Biochemist: The target is a bacterial TIGR00296 family protein, possibly a single domain of it, with this sequence: MEKEKAKILINLARESIEKGLKGKMYEPENIDTSKEIKEEFNYKRGVFTSLYVYPEKKLRGCIGVPYPVYPLWKAVIISSYESAFCDPRFNPLKKEEFSKIVIELTILTEPEKLTGEPEDYINQIEIGKHGLIVQRGIFKGLLLPQVAIEWNFNEEEFLSETCLKAGLPDNAWKDKDTSVYRFSGILIKEKEPFGEIEVKDLSSL

The starting design is a 72-residue minibinder: MKLTPEEILAILAFLGLLGFEPPSGETPEEIVARLSDDQIRRALELIRDGRFIADSDAFDRFVRARRELARR

Backbone model:
Amino acid sequence: MEKEKAKILINLARESIEKGLKGKMYEPENIDTSKEIKEEFNYKRGVFTSLYVYPEKKLRGCIGVPYPVYPLWKAVIISSYESAFCDPRFNPLKKEEFSKIVIELTILTEPEKLTGEPEDYINQIEIGKHGLIVQRGIFKGLLLPQVAIEWNFNEEEFLSETCLKAGLPDNAWKDKDTSVYRFSGILIKEKEPFGEIEVKDLSSL
Amino acid sequence: MKLTPEEILAILAFLGLLGFEPPSGETPEEIVARLSDDQIRRALELIRDGRFIADSDAFDRFVRARRELARR
């Protein structure tokens, strides 16, 4: 994704949060999104919006949907609003905080379910390319591709740690009742509040 | 607020509190009882709407601490 397009998506995230600070409902229709932006970003993607306190880089909120159920422009609006105001781990974002956070957008490829027997999963995961989703009933968790690089996980460790993230035993991926998905994507981040945008391809770490 | 056992498990799994070894060995009912009614309501709404919490910063710190202990 070109930096100019990535900047448009960050601005859309900022607008969504700003409207929420003014008491607007998070309804996507309440955001004045141009026809050109809707046409450019009409393709469906999973999105997460991560908010961090700057400069400490302390988590301030992160809500999203990893599955491609909304057009990208709409997914960014929804995820940004919910990360700022609906994350149960934090109080709703306050006006005085708006200039003191940085935004990171994670745009996912369509998650692909791993197939065959669990021992075949290891061959379907590429460290430095794929993130993982683990889901068993109400238990669900997701780890991004860079997590495996940062922690130097092999494929089995990555599966185990994603299970732990979901609130499951570390070997839950071996059960047929556990669904495992691989994905990749891109990361768009502000280096500082309202500042320079960096784009990373998560598929070639 | 009155919660079913399924709702308790769903809230704790969503917040990343289920399967995390608490220092006190608390039951799921005890852990959820420390959440405010507003936190519970917001979590249930997000769960119903198919949302995930993707940030793993607290979990990444937990993994880091666990690996440091294993090196000693």
């Amino acid at each position: 994704m070109e930096k100019e397009k990535a900047k448009i998506l960050i601005n859309l995230a900022r607008e969504s949060i700003e409207k929420g600070l003014k008491g607007k409902m998070y309804e996507p229709e309440n955001i004045d999104t141009s026809k050109e932006i809707k046409e450019e970003f009409n393709y469906k993607r999973g999105v997460f919006t991560s908010l961090y306190v700057y400069p400490e880089k302390k988590l301030r909120g992160c809500i999203g949907v990893p599955y491609p159920v909304y057009p990208l422009w709409k997914a960014v609006i929804i995820s940004s609003y919910e990360s700022a105001f609906c994350d149960p781990r934090f109080n709703p974002l306050k006006k005085e905080e708006f200039s003191k956070i940085v935004i990171e957008l994670t745009i996912l490829t369509e998650p692909e379910k791993l197939t065959g027997e669990p021992e075949d999963y290891i061959n379907q995961i590429e460290i430095g390319k794929h993130g993982l989703i683990v889901q068993r009933g109400i238990f669900k968790g997701l780890l991004l591709p860079q997590v495996a690089i940062e922690w130097n996980f092999n494929e089995e460790e990555f599966l185990s740690e994603t299970c732990l993230k979901a609130g499951l035993p570390d070997n839950a991926w071996k059960d047929k009742d556990t669904s495992v998905y691989r994905f990749s994507g891109i990361l768009i981040k502000e280096k500082e509040p309202f500042g320079e945008i960096e784009v990373k391809d998560l598929s070639s770490l | 607020m009155k919660l079913t056992p399924e709702e308790i498990l769903a809230i704790l799994a969503f917040l990343g509190l289920l399967g995390f070894e608490p220092p006190s060995g608390e039951t799921p009912e005890e852990i959820v009882a420390r959440l405010s009614d507003d936190q519970i309501r917001r979590a249930l709404e997000l769960i119903r709407d198919g949302r995930f919490i993707a940030d793993s910063d607290a979990f990444d710190r937990f993994v880091r601490a666990r690996r440091e202990l294993a090196r000693r």

How does it sit?

Structural biologist: A binder loop, Arg51 to Asp55, lies along the target's Cys62 to Tyr67 stretch. The binder's first and third helices meet the target's Pro88, and its fourth covers the target's Trp151 and Glu161. All structures and binding changes here are computed predictions, not experimental observations.

Biochemist: The binder's Phe59, in the fourth helix, rests against the target's Leu143, Glu161 and Lys165. Should Phe59→Met be avoided?

Structural biologist: Not necessarily; it is predicted to be neutral. Methionine keeps the target's Leu143 and Lys165 and trades Glu161 for Val147, so a long, flexible hydrophobic chain seems an adequate substitute for the ring. The starting design remains the baseline, our best so far.

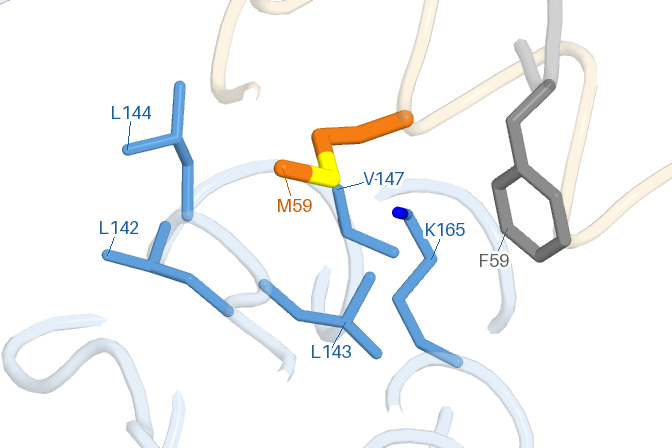
Phe59→Met near the target's Leu143, Val147 and Lys165, with the old side chain gray, the new one orange and target residues blue. Dashes in these pictures mark polar contacts in a single prediction; some don't hold up in repeat predictions, and the text doesn't count them.

Biochemist: Consider Leu9→Lys with Ala43→Met. In the first helix, Leu9 has no consistent contact; in the third, Ala43 grazes the target's Pro88. Does the pair raise, lower or preserve binding?

Structural biologist: It lowers predicted binding. Lys9 reaches the target's Phe139 and Met43 presses against Pro88, but the binder's Arg42 loses that proline. Methionine may crowd its neighbor out, though either mutation could be responsible.

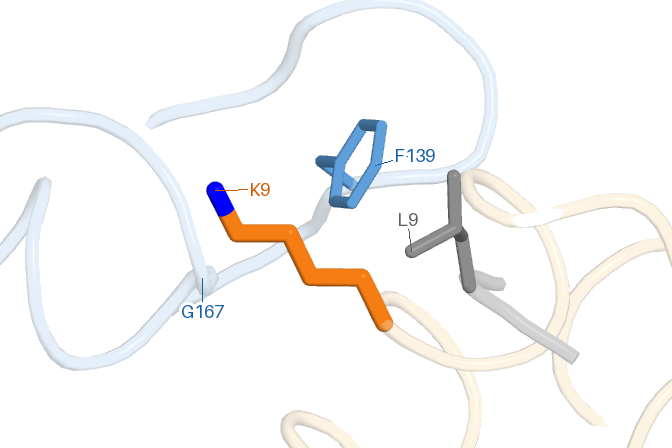
Leu9→Lys beside the target's Phe139 and Gly167.

Biochemist: Leu15, in the first helix, touches the target's Pro88 and Arg89, while the loop's Asp55 touches its Leu59 and Cys62. What would you anticipate from Leu15→Asp with Asp55→Tyr?

Structural biologist: A large predicted decline, with no reliable placement of the binder. Aspartate may be costly to bury against proline, or tyrosine too bulky for the loop, but there are no dependable contacts to check either idea.

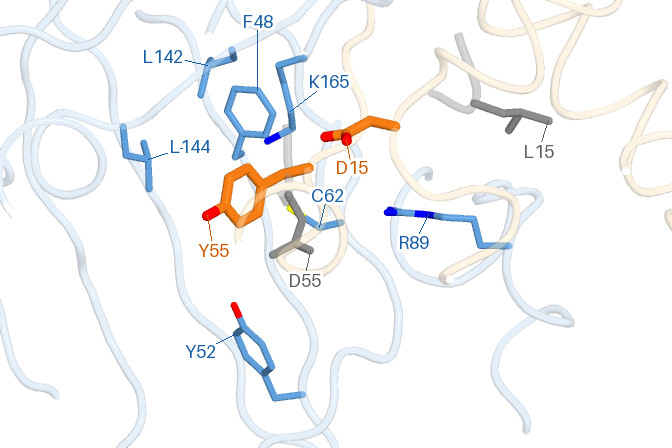
Asp55→Tyr and Leu15→Asp, with the target's Tyr52, Cys62 and Arg89.

Biochemist: The loop's Arg51 lies over the target's Ile63 and Val65 and forms a salt bridge with its Glu82. Nearby, the binder's Ser56 makes no lasting contact. How does Arg51→Asp with Ser56→Trp affect affinity?

Structural biologist: Predicted affinity falls sharply, and no trustworthy binding position emerges. Aspartate would put a negative charge near the target's Glu82, plausibly turning attraction into repulsion. The large tryptophan could also contribute.

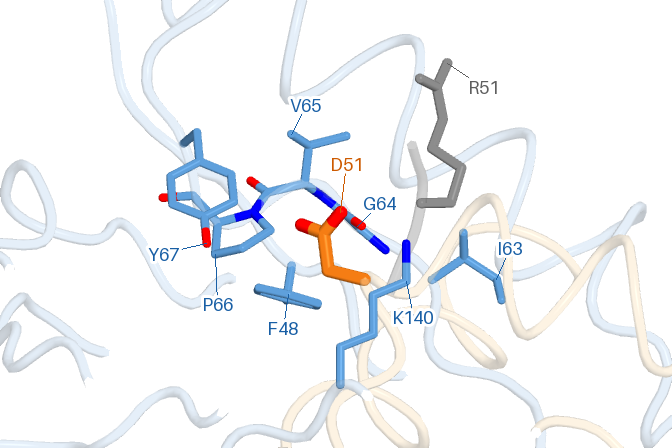
Arg51→Asp laid onto the baseline's pose, near the target's Ile63, Gly64 and Val65.

Biochemist: Gln39, in the third helix, hydrogen-bonds to the backbone of the target's Pro88. Would Gln39→Met with Arg51→Gln, at that same salt-bridging position, bind less well than the baseline?

Structural biologist: Yes, far less well in the prediction, again without a dependable arrangement. Methionine's side chain cannot donate that hydrogen bond, and neutral glutamine cannot form a salt bridge. Either loss might explain it.

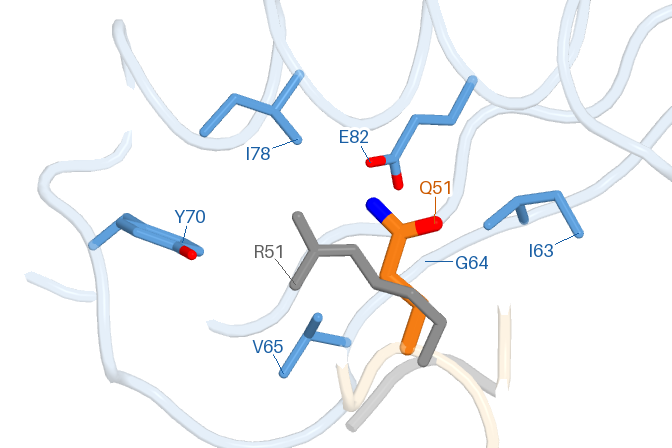
Arg51→Gln laid onto the baseline's pose, near the target's Ile63, Tyr70 and Glu82.

Biochemist: The loop's Phe52 nestles among the target's Phe48, Pro66, Tyr67, Ile133 and Lys140, with a backbone hydrogen bond to Gly64. Should we steer clear of Phe52→Trp?

Structural biologist: No, it boosts predicted binding. Tryptophan retains all those contacts and adds the target's Gly141, so the larger ring probably fills the pocket more completely. Trp52 joins the baseline.

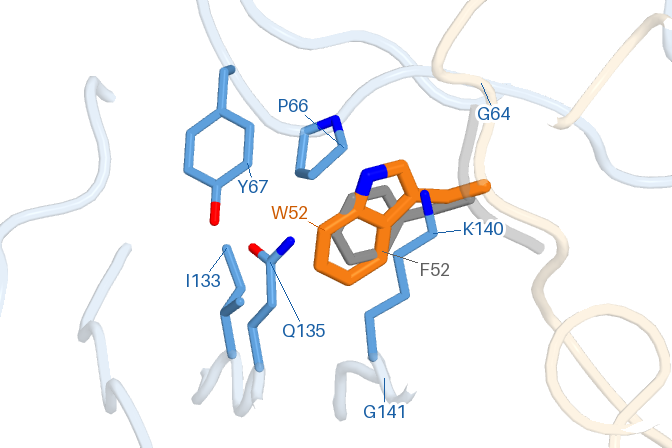
Phe52→Trp among the target's Pro66, Tyr67, Ile133, Lys140 and Gly141.

Biochemist: Consider Val63→Ile in the binder's fourth helix, where valine leans on the target's Trp151. Does binding rise, fall or hold?

Structural biologist: It is predicted to hold. Isoleucine keeps Trp151 and reaches the target's Glu161, while the binder's Leu46 loses touch with Glu82. The extra carbon seems to fit without adding much, and the baseline keeps valine.

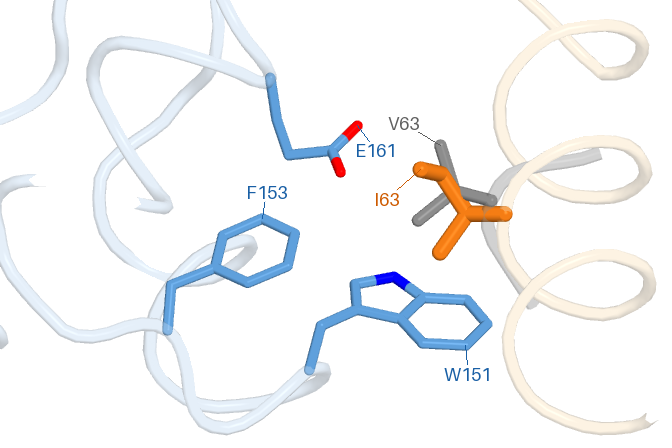
Val63→Ile beside the target's Trp151, Phe153 and Glu161.

Biochemist: Ala10, in the first helix, brushes the target's Ile138, and Trp52 fills its pocket. Arg67, in the fourth, lies against the target's Trp151 and hydrogen-bonds to its backbone. What would you expect from Ala10→Ser, Trp52→Tyr and Arg67→Gln?

Structural biologist: Essentially no predicted change, so the baseline stands. Tyrosine keeps most of the pocket, losing the target's Ile133 and Gly141 but gaining Leu142. Ser10 and Gln67 make no stable contact, and the binder's Arg66 loses its salt bridge to Glu161. The contacts don't explain why those losses cost so little.

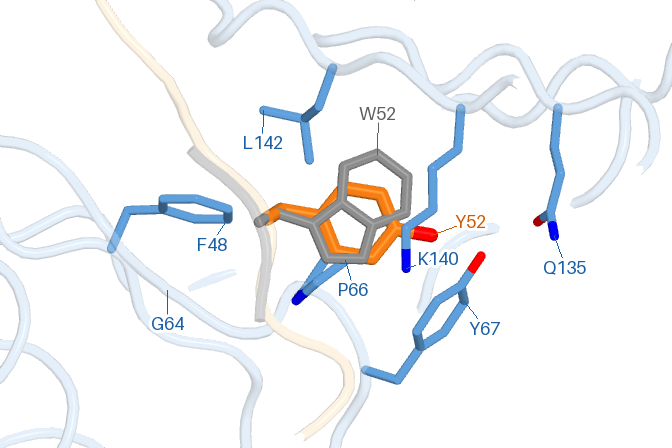
Trp52→Tyr among the target's Phe48, Pro66, Tyr67 and Leu142.

Biochemist: In the loop, Ala54 touches the target's Phe48 and Cys62 and makes backbone hydrogen bonds with Cys62 and Arg89. Asp55 touches the target's Leu59. Evaluate Ala54→Gly with Asp55→Glu.

Structural biologist: Predicted affinity increases. Gly54 gives up Phe48 and Arg89, keeps its bond to Cys62 and gains one to the target's Lys165. Glu55 contacts Leu59 and Cys62, hydrogen-bonds to the target's Tyr52 and takes over the backbone bond with Arg89. Glycine's flexibility and glutamate's reach may together seat the loop better. Both enter the baseline.

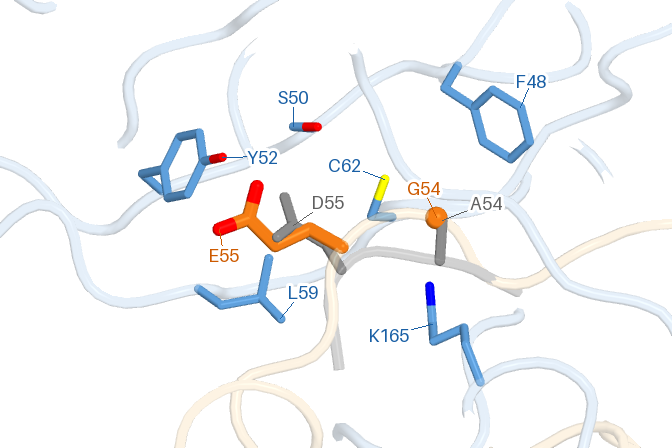
Asp55→Glu and Ala54→Gly near the target's Tyr52, Leu59, Cys62 and Lys165.

Biochemist: Phe20, in a binder loop, skims the target's Leu164. In the third helix, Ala43 meets the target's Pro88, and Leu46 its Ile63, Glu82 and Cys86. Would Phe20→Tyr, Ala43→Gln and Leu46→Arg bind less well than the baseline?

Structural biologist: Yes, much less well by prediction, and the binder has no convincing placement. I suspect long polar chains suit this largely hydrophobic patch poorly, despite Glu82, but no mutation can be singled out.

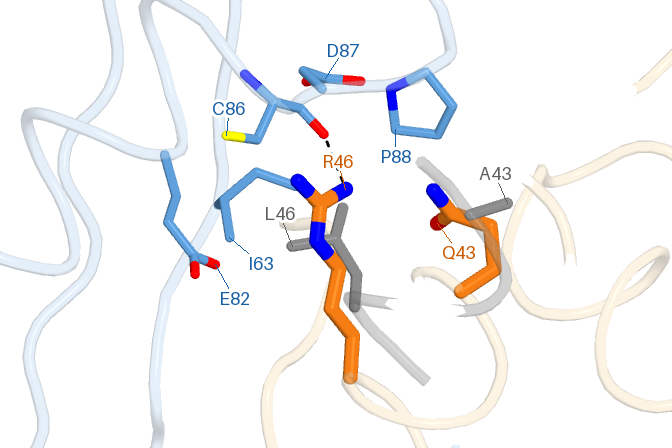
Leu46→Arg and Ala43→Gln near the target's Ile63, Glu82, Cys86 and Pro88.

Biochemist: Leu46 sits on that patch, the loop's Ile53 touches the target's Arg89, and Phe59 now contacts its Leu143, Val147, Phe153, Glu161 and Lys165. Should Leu46→Met, Ile53→Tyr and Phe59→Val together be avoided?

Structural biologist: Yes, predicted binding drops steeply. Met46 keeps the target's Ile63 and Cys86, and Tyr53 adds Lys165, while Gly54 loses its bond to that lysine. Val59 abandons the old site for the target's Glu150 and Trp151. Valine may be too short where methionine sufficed, although the other mutations cloud that reading.

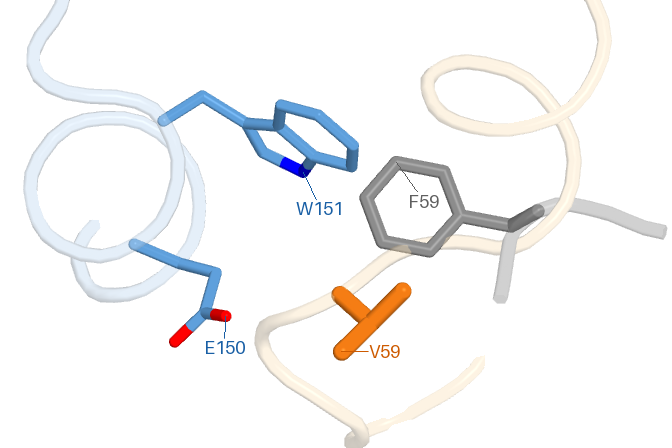
Phe59→Val by the target's Glu150 and Trp151, with the old binder laid onto the new pose.

Biochemist: Consider Leu18→Met, at a loop position resting on the target's Phe139. Is binding raised, lowered or preserved?

Structural biologist: Preserved, the model predicts. Methionine only grazes Phe139, but the binder's Phe20 picks up that ring and a backbone hydrogen bond with the target's Gly167. Some contact with Pro88 is lost elsewhere, so gains and losses may cancel. Leucine stays.

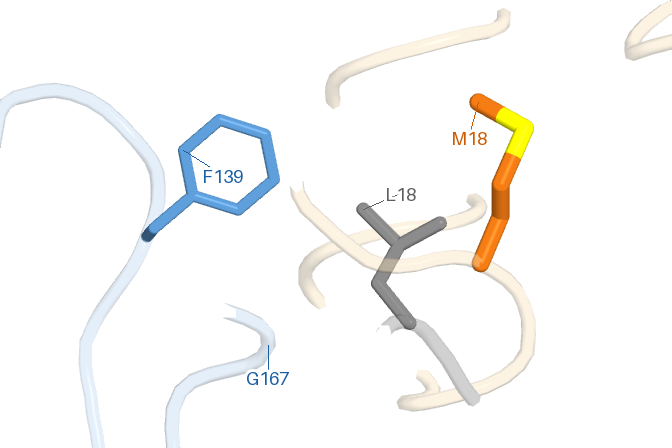
Leu18→Met beside the target's Phe139 and Gly167.

Biochemist: Arg51 now touches the target's Ile63, pairs with Glu82, and hydrogen-bonds to Tyr70 and, through the backbone, Lys140. What would you anticipate from Arg51→Tyr alone?

Structural biologist: A predicted decline. Tyrosine lies against the target's Ile63, Val65, Ile78 and Glu82 and keeps the Lys140 bond, but the salt bridge and Tyr70 bond disappear. Extra packing apparently cannot replace them, which fits the declines in the designs carrying aspartate or glutamine here.

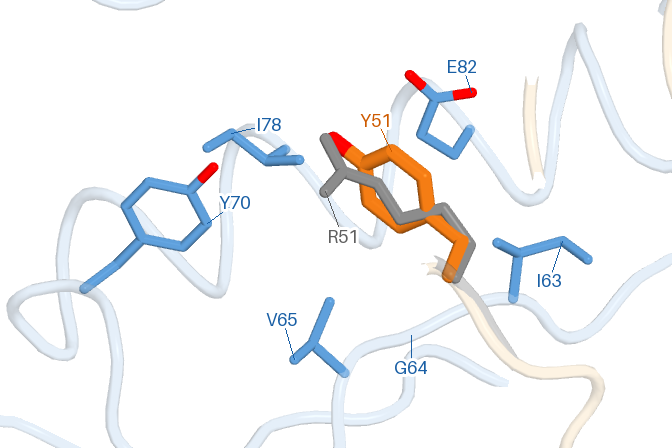
Arg51→Tyr among the target's Ile63, Val65, Tyr70, Ile78 and Glu82.

Biochemist: Ala43 sits against the target's Pro88, while Arg67 bonds to the backbone of its Trp151 and touches Phe153. Evaluate Ala43→Glu with Arg67→Met.

Structural biologist: Computed affinity decreases greatly, with no credible docked position. Methionine would forfeit the hydrogen bond, but the design with Gln67 lost it and held steady. That makes a charge against the proline my tentative suspect.

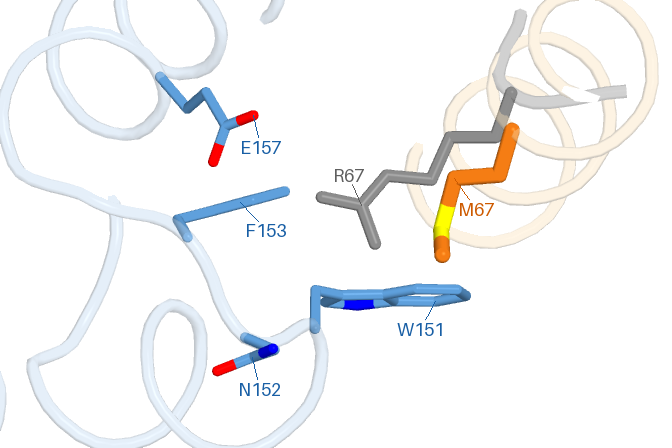
Arg67→Met near the target's Trp151, Asn152 and Phe153.

Biochemist: Ala13, in the first helix, touches the target's Phe139. Val63 touches its Trp151 and Phe153, and Arg67 has the contacts just described. Would Ala13→Ile, Val63→Ile and Arg67→Lys bind less well than the baseline?

Structural biologist: No, the design is predicted to bind better. Ile13 spans the target's Ile138 and Phe139. The binder's Ile63 and Lys67 both lie against Trp151 and Phe153, and lysine keeps the backbone bond. Fuller hydrophobic coverage probably helps. Val63→Ile alone was neutral on an earlier baseline, but the credit here cannot be divided. All three carry forward.

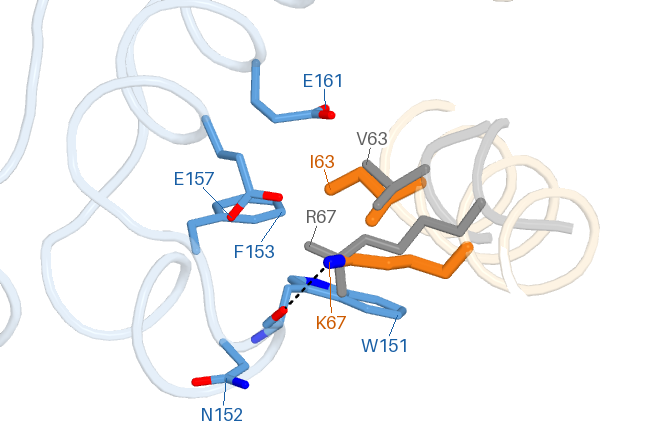
Arg67→Lys and Val63→Ile beside the target's Trp151 and Phe153.

Biochemist: Ile53 contacts the target's Arg89, and Arg64, in the fourth helix, its Trp151. Should Ile53→Trp with Arg64→Met be avoided?

Structural biologist: Yes, predicted binding drops heavily. Met64 still touches Trp151, but Trp53 leaves Arg89 for the target's Lys165, and the binder's Trp52 loses Gln135. A bulky ring may unsettle the loop, as Tyr53 perhaps did, though neither appears alone.

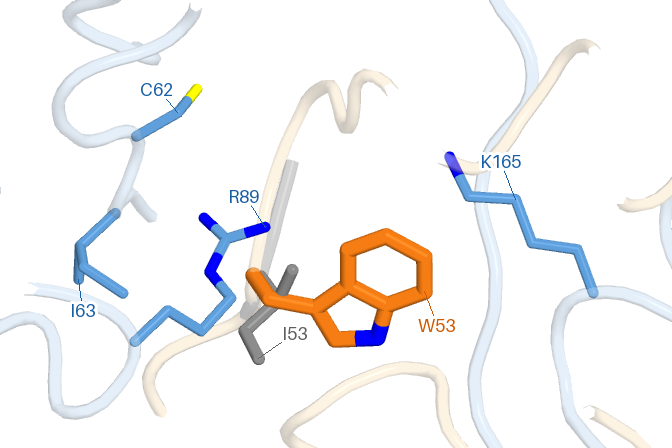
Ile53→Trp near the target's Cys62, Arg89 and Lys165.

Biochemist: Which design comes out best overall?

Structural biologist: The one combining Ala13→Ile, Phe52→Trp, Ala54→Gly, Asp55→Glu, Val63→Ile and Arg67→Lys. It is predicted to bind far better than the start, with a confidently modelled interface. Its sequence is: MKLTPEEILAILIFLGLLGFEPPSGETPEEIVARLSDDQIRRALELIRDGRWIGESDAFDRFIRARKELARR

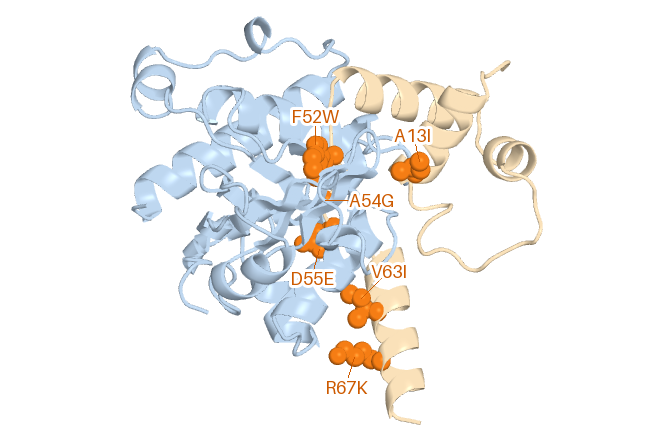
The whole final complex, target pale blue and binder pale orange, with side chains that differ from the start as orange spheres.

Biochemist: So what does this target want from a binder?

Structural biologist: The predictions favor a central loop with Arg51 facing the target's Glu82 and Tyr70, and a large aromatic at binder position 52, preferably tryptophan, in the pocket by the target's Phe48 and Tyr67. Single mutations support both. Gly54 and Glu55 are favored as a pair.

Around the loop, they favor hydrophobic side chains: Ile13 by the target's Ile138 and Phe139, Leu15 and Leu46 by its Pro88, and phenylalanine or methionine at binder position 59. The binder's Ile63 and Lys67 suit the target's Trp151 and Phe153, with lysine also bonding to the backbone.

They disfavor replacing Arg51. Less certainly, since these changes always come with others, they argue against enlarging Ala43, putting charges at binder positions 15 or 46, placing an aromatic at 53, or shrinking 59 to valine.